Side-chain changes in a nanobody modelled against an actinomycete FMN-binding protein

The surface that the binder covers is assembled from part of a helix, a short stretch of strand and several loops, and it mixes aliphatic, aromatic and proline side chains with a few polar ones. It belongs to a pyridoxamine 5'-phosphate oxidase-related FMN-binding protein from Actinomycetes. The binder is a nanobody (VHH) of 118 residues, whose framework carries three binding loops, CDR1, CDR2 and CDR3.

Target sequence: MSALPKELRDLIESGPIAHLSTTNANGSPQVSAIWIGLDGDDVVSGHLGWRTKLRNIERDPRVVLSFDAPRRPGVFLAEHAVLRCHATLEHTGRAWDLLDRLAKVYLGPEQTFPAPRAEGWIARYRVDRVGGVGPWTA

Starting design: QVQLVESGGGLVQAGGSLRLSCAASGFTSLIQLMAWFRRAPGKEREFVAAILVVPEISFYTDSVKGRFTISRDHAKNTVSLQMNSLRPEDTAVYYCATRLLRSGRYYWGQGTRVTVSA

Backbone model:
């Protein structure tokens, strides 16, 4: 699928806490909570430190993102998305700008990202498969 | 209601170390940010360090980088400030602060005094 379903795009832009699964050097899983946004049909996240998740992506770009949708009245199944992705990394000062844009969604529209400007990394997730429970799986 | 209780302040000689703790309770929503501020005698309250919970990012005012470390114990809903290589200029009342997901404003503790003697 080259374009994301509208309902999935709306969910991603609503500011869900996403869980990023990466693979450690020894093959064990590593999971962390992140903010996500969209850039075209790619999912993106910003990072200001070179951390384990980024080293894992550099070694093995196959990752999974998972995040919940809000409960809807009359819907019994808890809706959520599971995205199987191929991740790439870019070292760039624009990582801070991404985090500041996302701060408006996650922290509030009048907020700026609280950390000082710094160079960082943008992780870009090409979505290869969409799963979970919800209209994005139909 | 949100309550913040600081502990760990005291008198310490220059070059020494001190660890502050802040216990948070009474939240009505998720904590997004936990921070330390300080007010030196005759000065305005100034930012020292913060930890954003998701994504997890710690950041510091320049004068304390490399000397102070902020950390969070999720299991106990506490934030700590490890202060090493203390200087007389670090003498201040240190305040814990937090921001909740649904609120755009800080909630503050009563403060704990740190005195660094020459």
């Amino acid at each position: 699928m080259s374009a994301l379903p509208k309902e999935l795009r709306d969910l991603i832009e609503s500011g869900p806490i996403a869980h990023l699964s990466t693979t450690n050097a020894n093959g064990s899983p590593q999971v962390s909570a992140i903010w996500i946004g969209l850039d075209g049909d790619d999912v993106v996240s910003g990072h200001l430190g070179w951390r384990t998740k980024l080293r894992n992506i550099e070694r093995d770009p196959r990752v999974v993102l998972s995040f919940d949708a809000p409960r809807r009245p009359g819907v019994f199944l808890a809706e959520h998305a599971v995205l199987r992705c191929h991740a790439t990394l870019e070292h760039t000062g624009r990582a801070w700008d991404l985090l500041d844009r996302l701060a408006k969604v996650y922290l509030g529209p009048e907020q700026t990202f609280p950390a000082p400007r710094a160079e960082g990394w943008i992780a870009r997730y090409r979505v290869d498969r969409v799963g979970g429970v919800g209209p994005w799986t139909a | 209601q949100v309550q913040l209780v600081e502990s760990g302040g005291g008198l310490v000689q220059a070059g020494g170390s001190l660890r502050l703790s802040c216990a948070a309770s009474g939240f009505t929503s998720l904590i997004q940010l936990m921070a330390w501020f300080r007010r030196a005698p005759g000065k305005e309250r100034e930012f020292v360090a913060a930890i954003l919970v998701v994504p997890e990012i710690s950041f510091y005012t320049d004068s304390v980088k490399g000397r102070f470390t902020i950390s969070r114990d999720h299991a106990k809903n506490t934030v700590s400030l490890q202060m090493n290589s203390l200087r007389p200029e670090d003498t201040a009342v240190y305040y814990c602060a937090t921001r909740l997901l649904r609120s755009g404003r800080y909630y503050w503790g009563q403060g704990t005094r740190v005195t660094v003697s020459a």

Residues are numbered sequentially along each chain, not by an antibody scheme. Every complex described here is a computed model, and every binding outcome is a prediction drawn from such models, not a measurement. Each round alters the best design so far, initially the starting design, and its changes are carried forward only where this is stated.

(1) Following p.Arg99Ile, the target is predicted to be bound better than by the starting design. The starting design cannot be placed on the target with confidence, whereas the variant rests Ile99, in CDR3, against target Leu107 and Gln111. A compact hydrophobic side chain probably suits the leucine better than a long, charged one does. The change is carried forward.

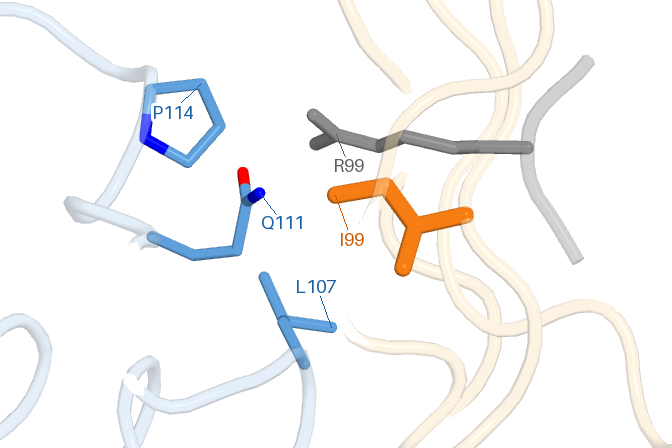
Close-up of p.Arg99Ile, with the old side chain in gray, the new one in orange and target Leu107, Gln111 and Pro114 in blue. Each close-up shows one of several predicted models, with close polar atoms joined by dashes; the text counts only contacts that most of the models share.

(2) Predicted binding to the target under p.Ile99Ala and p.Arg102Trp is severely impaired. Beforehand, Ile99 meets target Leu107 and Gln111, while Arg102, also in CDR3, hydrogen-bonds to the backbone of target Gly15 and engages target Tyr106 through packing and a main-chain hydrogen bond. The variant has no reliable placement. Either the small alanine or the bulky tryptophan could be responsible.

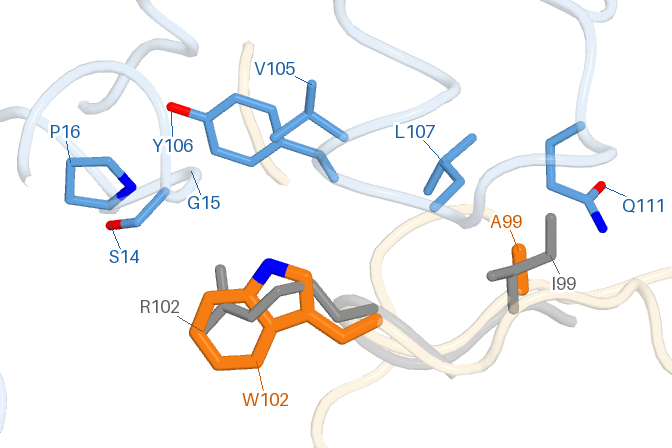
The changes p.Ile99Ala and p.Arg102Trp, with target residues including Gly15, Tyr106, Leu107 and Gln111.

(3) The p.Gln32Tyr variant shows greatly reduced binding to the target in the model. Gln32, in CDR1, lies against target Leu107, and with tyrosine in its place no dependable arrangement emerges. A rigid ring may not fit where the slimmer, flexible glutamine does.

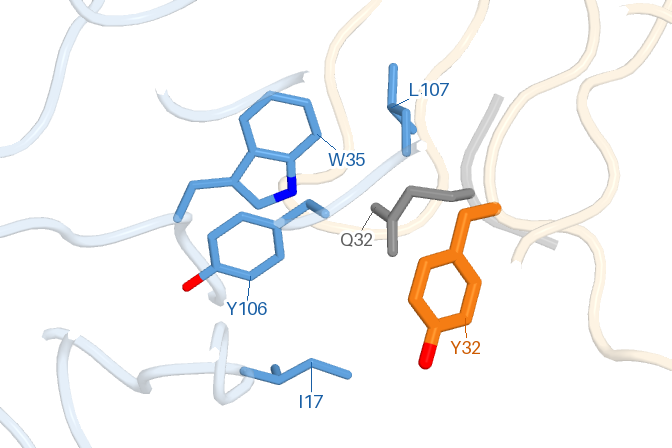
The change p.Gln32Tyr beside target Ile17, Trp35, Tyr106 and Leu107.

(4) Following p.Leu33Tyr and p.Leu101Ile, the target is expected to be bound less well than by the best design so far. Leu33 in CDR1 originally touches target Pro114, and Leu101 in CDR3 sits against target Ile17 and Tyr106. The variant's position is uncertain. Both hydrophobic contacts may depend on leucine's shape, but this round cannot separate them.

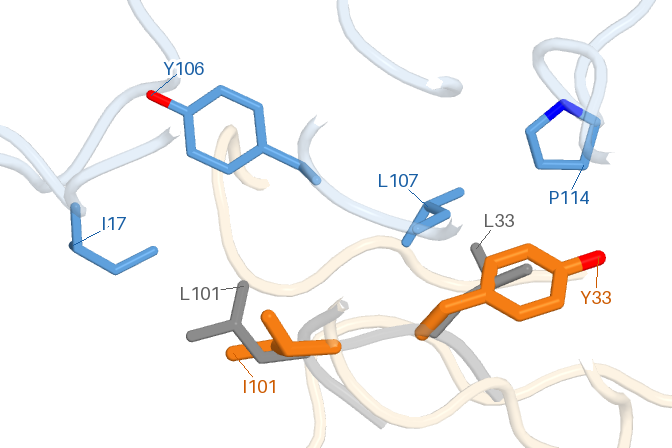
The changes p.Leu33Tyr and p.Leu101Ile, with target Ile17, Tyr106, Leu107 and Pro114.

(5) Computed binding under p.Leu100Val and p.Arg102Ser, both in CDR3, is strongly impaired. Before the changes, Leu100 only grazes target Tyr106 and Leu107, whereas Arg102 hydrogen-bonds to target Gly15 and Tyr106. Shortening both side chains leaves no trustworthy complex, and the loss cannot be assigned to either alone.

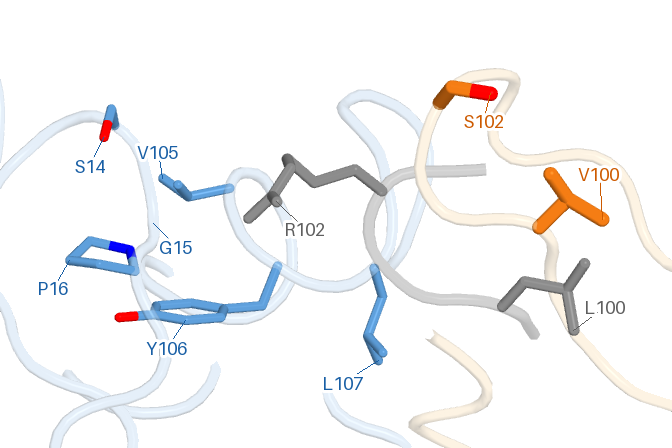
The changes p.Leu100Val and p.Arg102Ser, with target residues including Gly15, Tyr106 and Leu107.

(6) The variant carrying p.Leu52Phe and p.Gly104Thr shows much weaker predicted binding. Leu52, in CDR2, lies against target Trp35 and Phe113, and the backbone of Gly104, in CDR3, hydrogen-bonds to target Leu107 and Gln111. The altered binder finds no convincing position. Phenylalanine might crowd its aromatic neighbours, or threonine might disfavor a backbone conformation open to glycine.

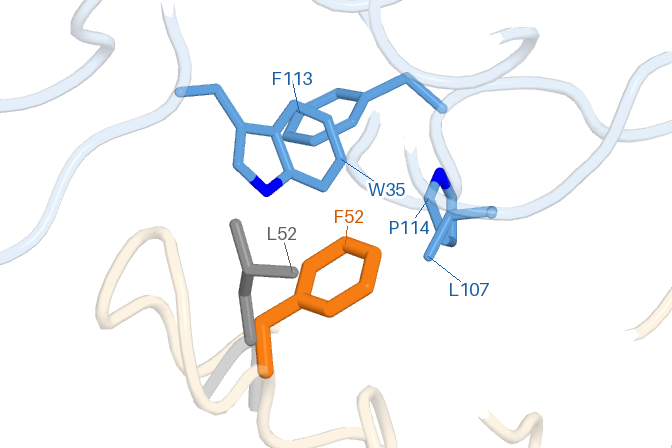
The change p.Leu52Phe, with target Trp35, Leu107, Phe113 and Pro114.

(7) Following p.Leu52Asp, the target is predicted to be bound far worse than by the best design so far. A carboxylate replaces the leucine that meets target Trp35 and Phe113, and the binder can no longer be placed reliably. The likely cost is that of removing water from a charged group beside largely nonpolar rings.

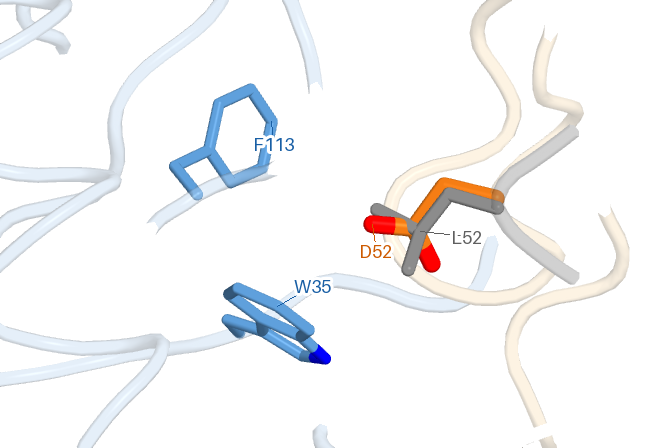
The change p.Leu52Asp beside target Trp35 and Phe113.

(8) Modelled binding under p.Pro55Leu and p.Ile57Val, both in CDR2, is improved. Leu55 packs against target Ile34 and Trp35, as proline does, while Val57 gives up the isoleucine's glancing contact with target Arg51. Elsewhere, binder Gln32 leaves target Leu107, and binder Val54 loses its contact with target Ala33 and its backbone hydrogen bond to target Trp35. These contacts do not explain the gain. Both changes are carried forward.

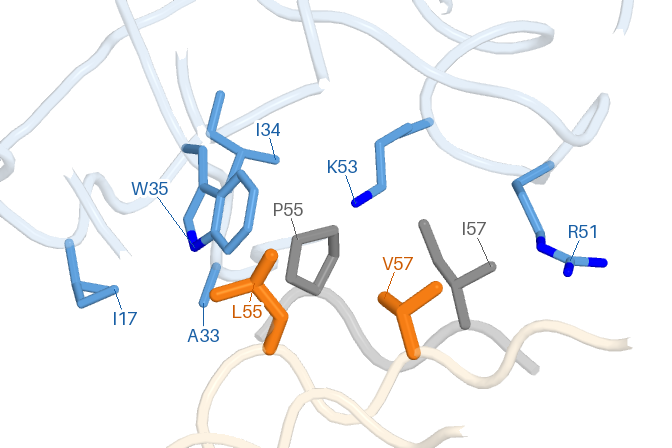
The changes p.Pro55Leu and p.Ile57Val, with target residues including Ala33, Ile34, Trp35 and Arg51.

(9) The variant carrying p.Leu33Phe and p.Ser58Tyr shows sharply reduced computed binding. Beforehand, binder Leu33 rests on target Pro114, and Ser58 in CDR2 has no lasting partner on the target. With two rings added, the model settles on no clear arrangement. Excess bulk at either site is a plausible cause.

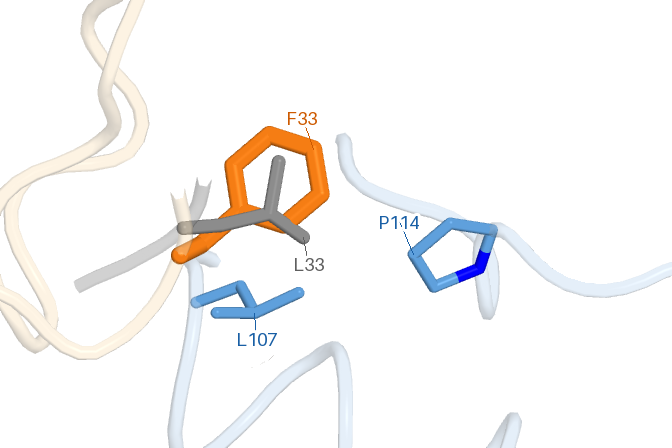
The change p.Leu33Phe beside target Leu107 and Pro114.

(10) Following p.Arg102Gly, the target is predicted to be bound far better than by the best design so far. By this stage binder Arg102 no longer holds a steady contact with the target, and glycine makes none either, although binder Leu55 gains a contact with target Ala33. The benefit is presumably indirect, perhaps because glycine lets CDR3 relax or removes an unpartnered charge. The change is carried forward.

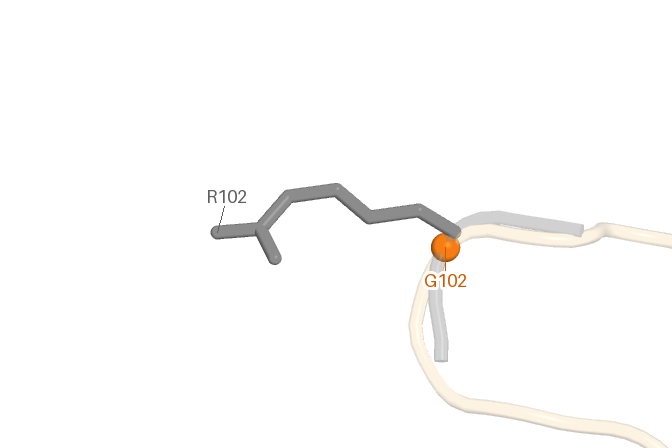
The change p.Arg102Gly, with no target residue near enough to be drawn.

(11) Predicted binding under p.Leu52Val is greatly impaired. Valine, like leucine, touches target Trp35, but binder Gln32 loses a hydrogen bond to the backbone of target Tyr106, and binder Leu55 parts from target Ala33. Binder Leu33 and Ala50 meanwhile come to rest on target Pro114. The shorter side chain may reach the tryptophan only if the binder shifts.

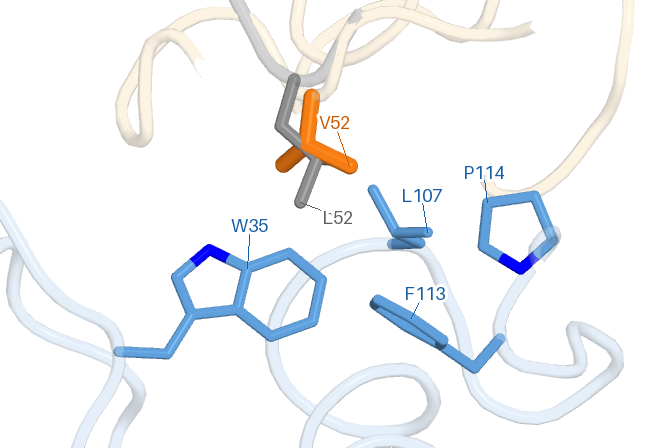
The change p.Leu52Val, with target Trp35, Leu107, Phe113 and Pro114.

(12) The p.Leu52Phe variant, now without an accompanying change, shows reduced binding in the model. Where leucine meets only target Trp35, phenylalanine also reaches target Leu107, Phe113 and Pro114. Wider contact does not guarantee a better fit, and the ring may be too large to sit comfortably here.

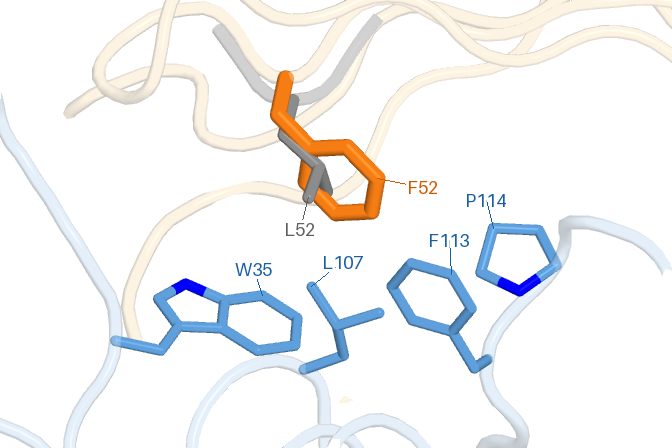
The change p.Leu52Phe among target Trp35, Leu107, Phe113 and Pro114.

(13) Following p.Leu55Val, the target is expected to be bound worse than by the best design so far. Binder Leu55 spans target Ala33, Ile34 and Trp35, whereas valine keeps the strand residues but loses the tryptophan. Being one carbon shorter, it probably lacks the reach to cover the whole patch.

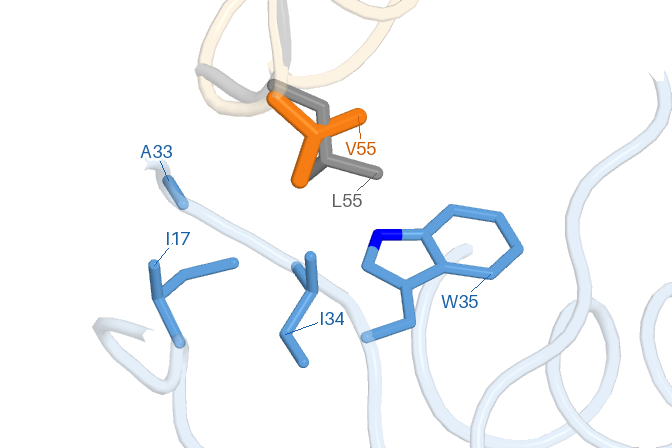
The change p.Leu55Val, with target Ile17, Ala33, Ile34 and Trp35.

(14) Computed binding under p.Tyr106Pro, in the binder's CDR3, is severely impaired. The tyrosine lies against target Gln111, which proline scarcely reaches. Binder Gln32 also loses its hydrogen bond to the target's own Tyr106, while binder Leu33 and Ala50 gain contact with target Pro114. Loss of the ring is a likely cause, possibly compounded by proline's constrained backbone.

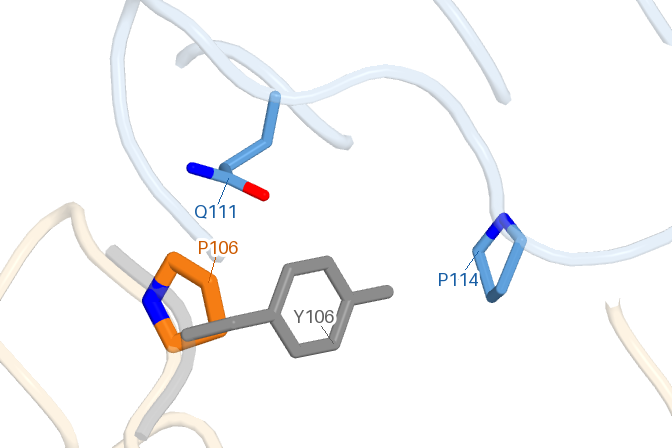
The binder change p.Tyr106Pro beside target Gln111 and Pro114.

(15) The p.Tyr106Asp variant shows greatly reduced predicted binding. Aspartate only brushes target Gln111, and binder Leu33 again picks up target Pro114. Since two very different replacements both weaken the contact with the glutamine, the broad face of the binder's tyrosine is probably what matters.

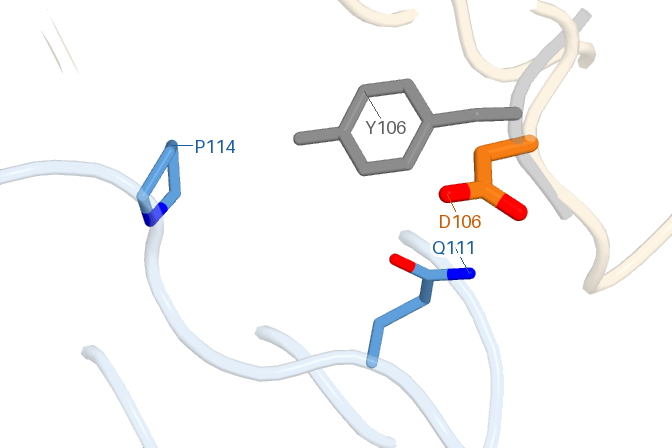
The binder change p.Tyr106Asp beside target Gln111 and Pro114.

(16) Following p.Leu55Pro, the target is predicted to be bound far worse than by the best design so far. The restored proline keeps target Trp35 but loses Ala33 and Ile34, and binder framework residue Phe47 leaves target Ala115. Binder Val54 regains its contact with target Ala33 and its hydrogen bond to target Trp35, without making up the difference. This reversion isolates position 55 and suggests that leucine contributes to the gain in round 8.

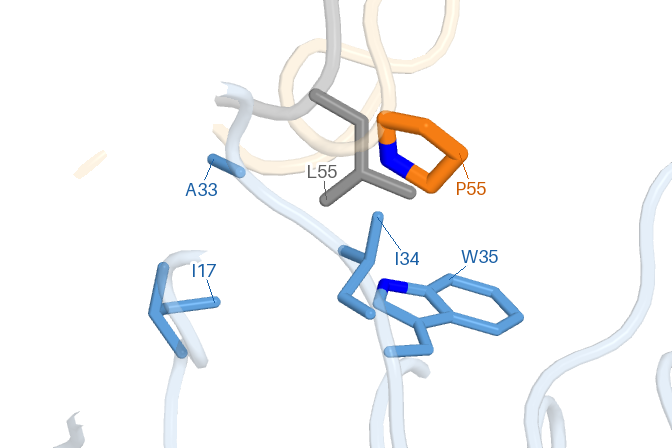
The change p.Leu55Pro, with target Ile17, Ala33, Ile34 and Trp35.

(17) Modelled binding under p.Leu52Tyr is strongly impaired. Leucine rests on target Trp35, whereas the tyrosine variant cannot be positioned with any assurance. Tyrosine may combine the excess bulk of phenylalanine with the cost of burying a hydroxyl in hydrophobic surroundings.

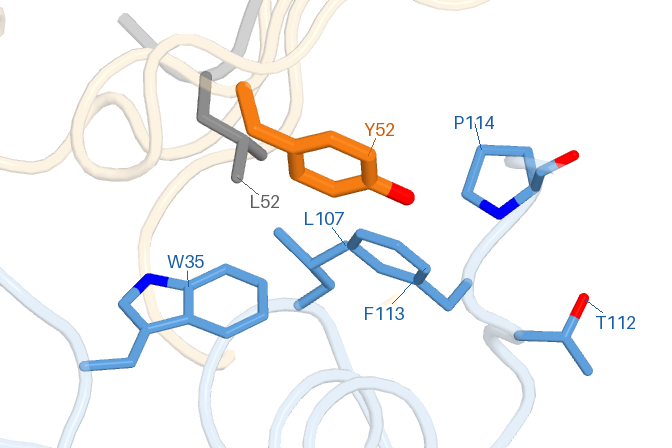
The change p.Leu52Tyr, with target Trp35, Leu107, Thr112, Phe113 and Pro114.

(18) The p.Leu33Ile variant shows reduced computed binding. In the best design so far, binder Leu33 sits against target Leu107, while isoleucine makes only a marginal contact with target Pro114. The two side chains are isomers, so the difference probably lies in shape, with isoleucine branching closer to the backbone.

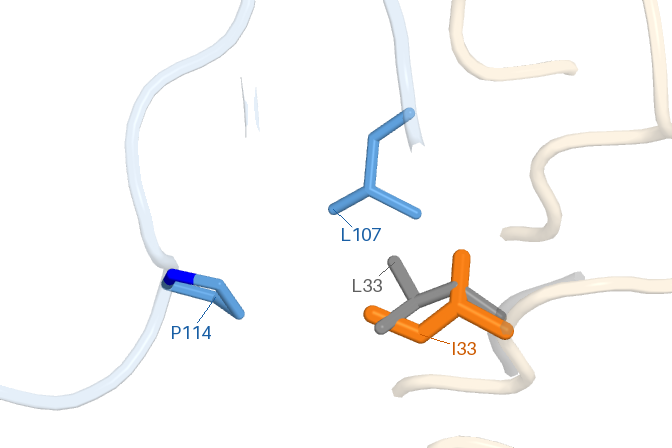
The change p.Leu33Ile beside target Leu107 and Pro114.

The best design overall is that of round 10, which carries p.Pro55Leu, p.Ile57Val, p.Arg99Ile and p.Arg102Gly. It is predicted to bind far better than the starting design, although its interface is modelled with only moderate confidence.

Final design: QVQLVESGGGLVQAGGSLRLSCAASGFTSLIQLMAWFRRAPGKEREFVAAILVVLEVSFYTDSVKGRFTISRDHAKNTVSLQMNSLRPEDTAVYYCATILLGSGRYYWGQGTRVTVSA

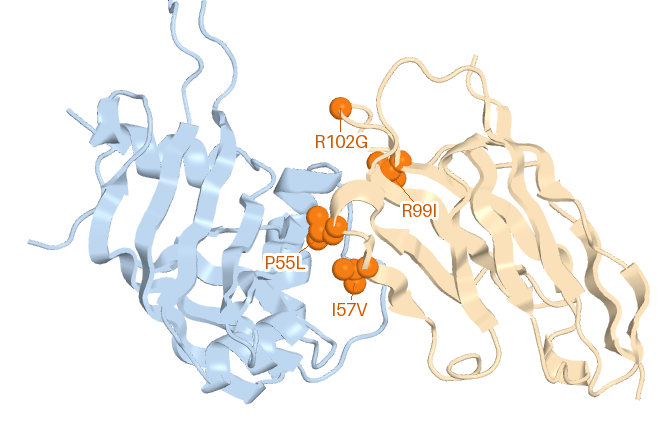
The whole final complex, with the target in pale blue, the binder in pale orange and the side chains that differ from the start as orange spheres.

Against this target, the predictions favor a largely hydrophobic interface made of closely sized side chains. In CDR2 they favor leucine at position 52, against target Trp35, and at position 55, across target Ala33, Ile34 and Trp35. Binder Val54 meets target Ile17, binder Phe59 covers target Leu48, Phe113 and Ala115, and binder Phe47 lies along target Pro114 to Pro116, although no round tests alternatives at these three positions. In CDR1 the preferred residues are Gln32, which hydrogen-bonds to the backbone of target Tyr106, and Leu33, which meets target Leu107. CDR3 gathers around target Gln111, using an aliphatic Ile99, the backbone of Gly104 and an aromatic Tyr106, and it fares better with glycine than with arginine at position 102.

The predictions disfavor a charged, shorter or aromatic side chain at binder position 52, valine or proline at 55, tyrosine at 32, isoleucine at 33 and loss of the ring at 106. Every round that introduces an aromatic residue fares worse, though several include a second change. In these models, the target favors medium-sized aliphatic side chains that match its shape over added bulk.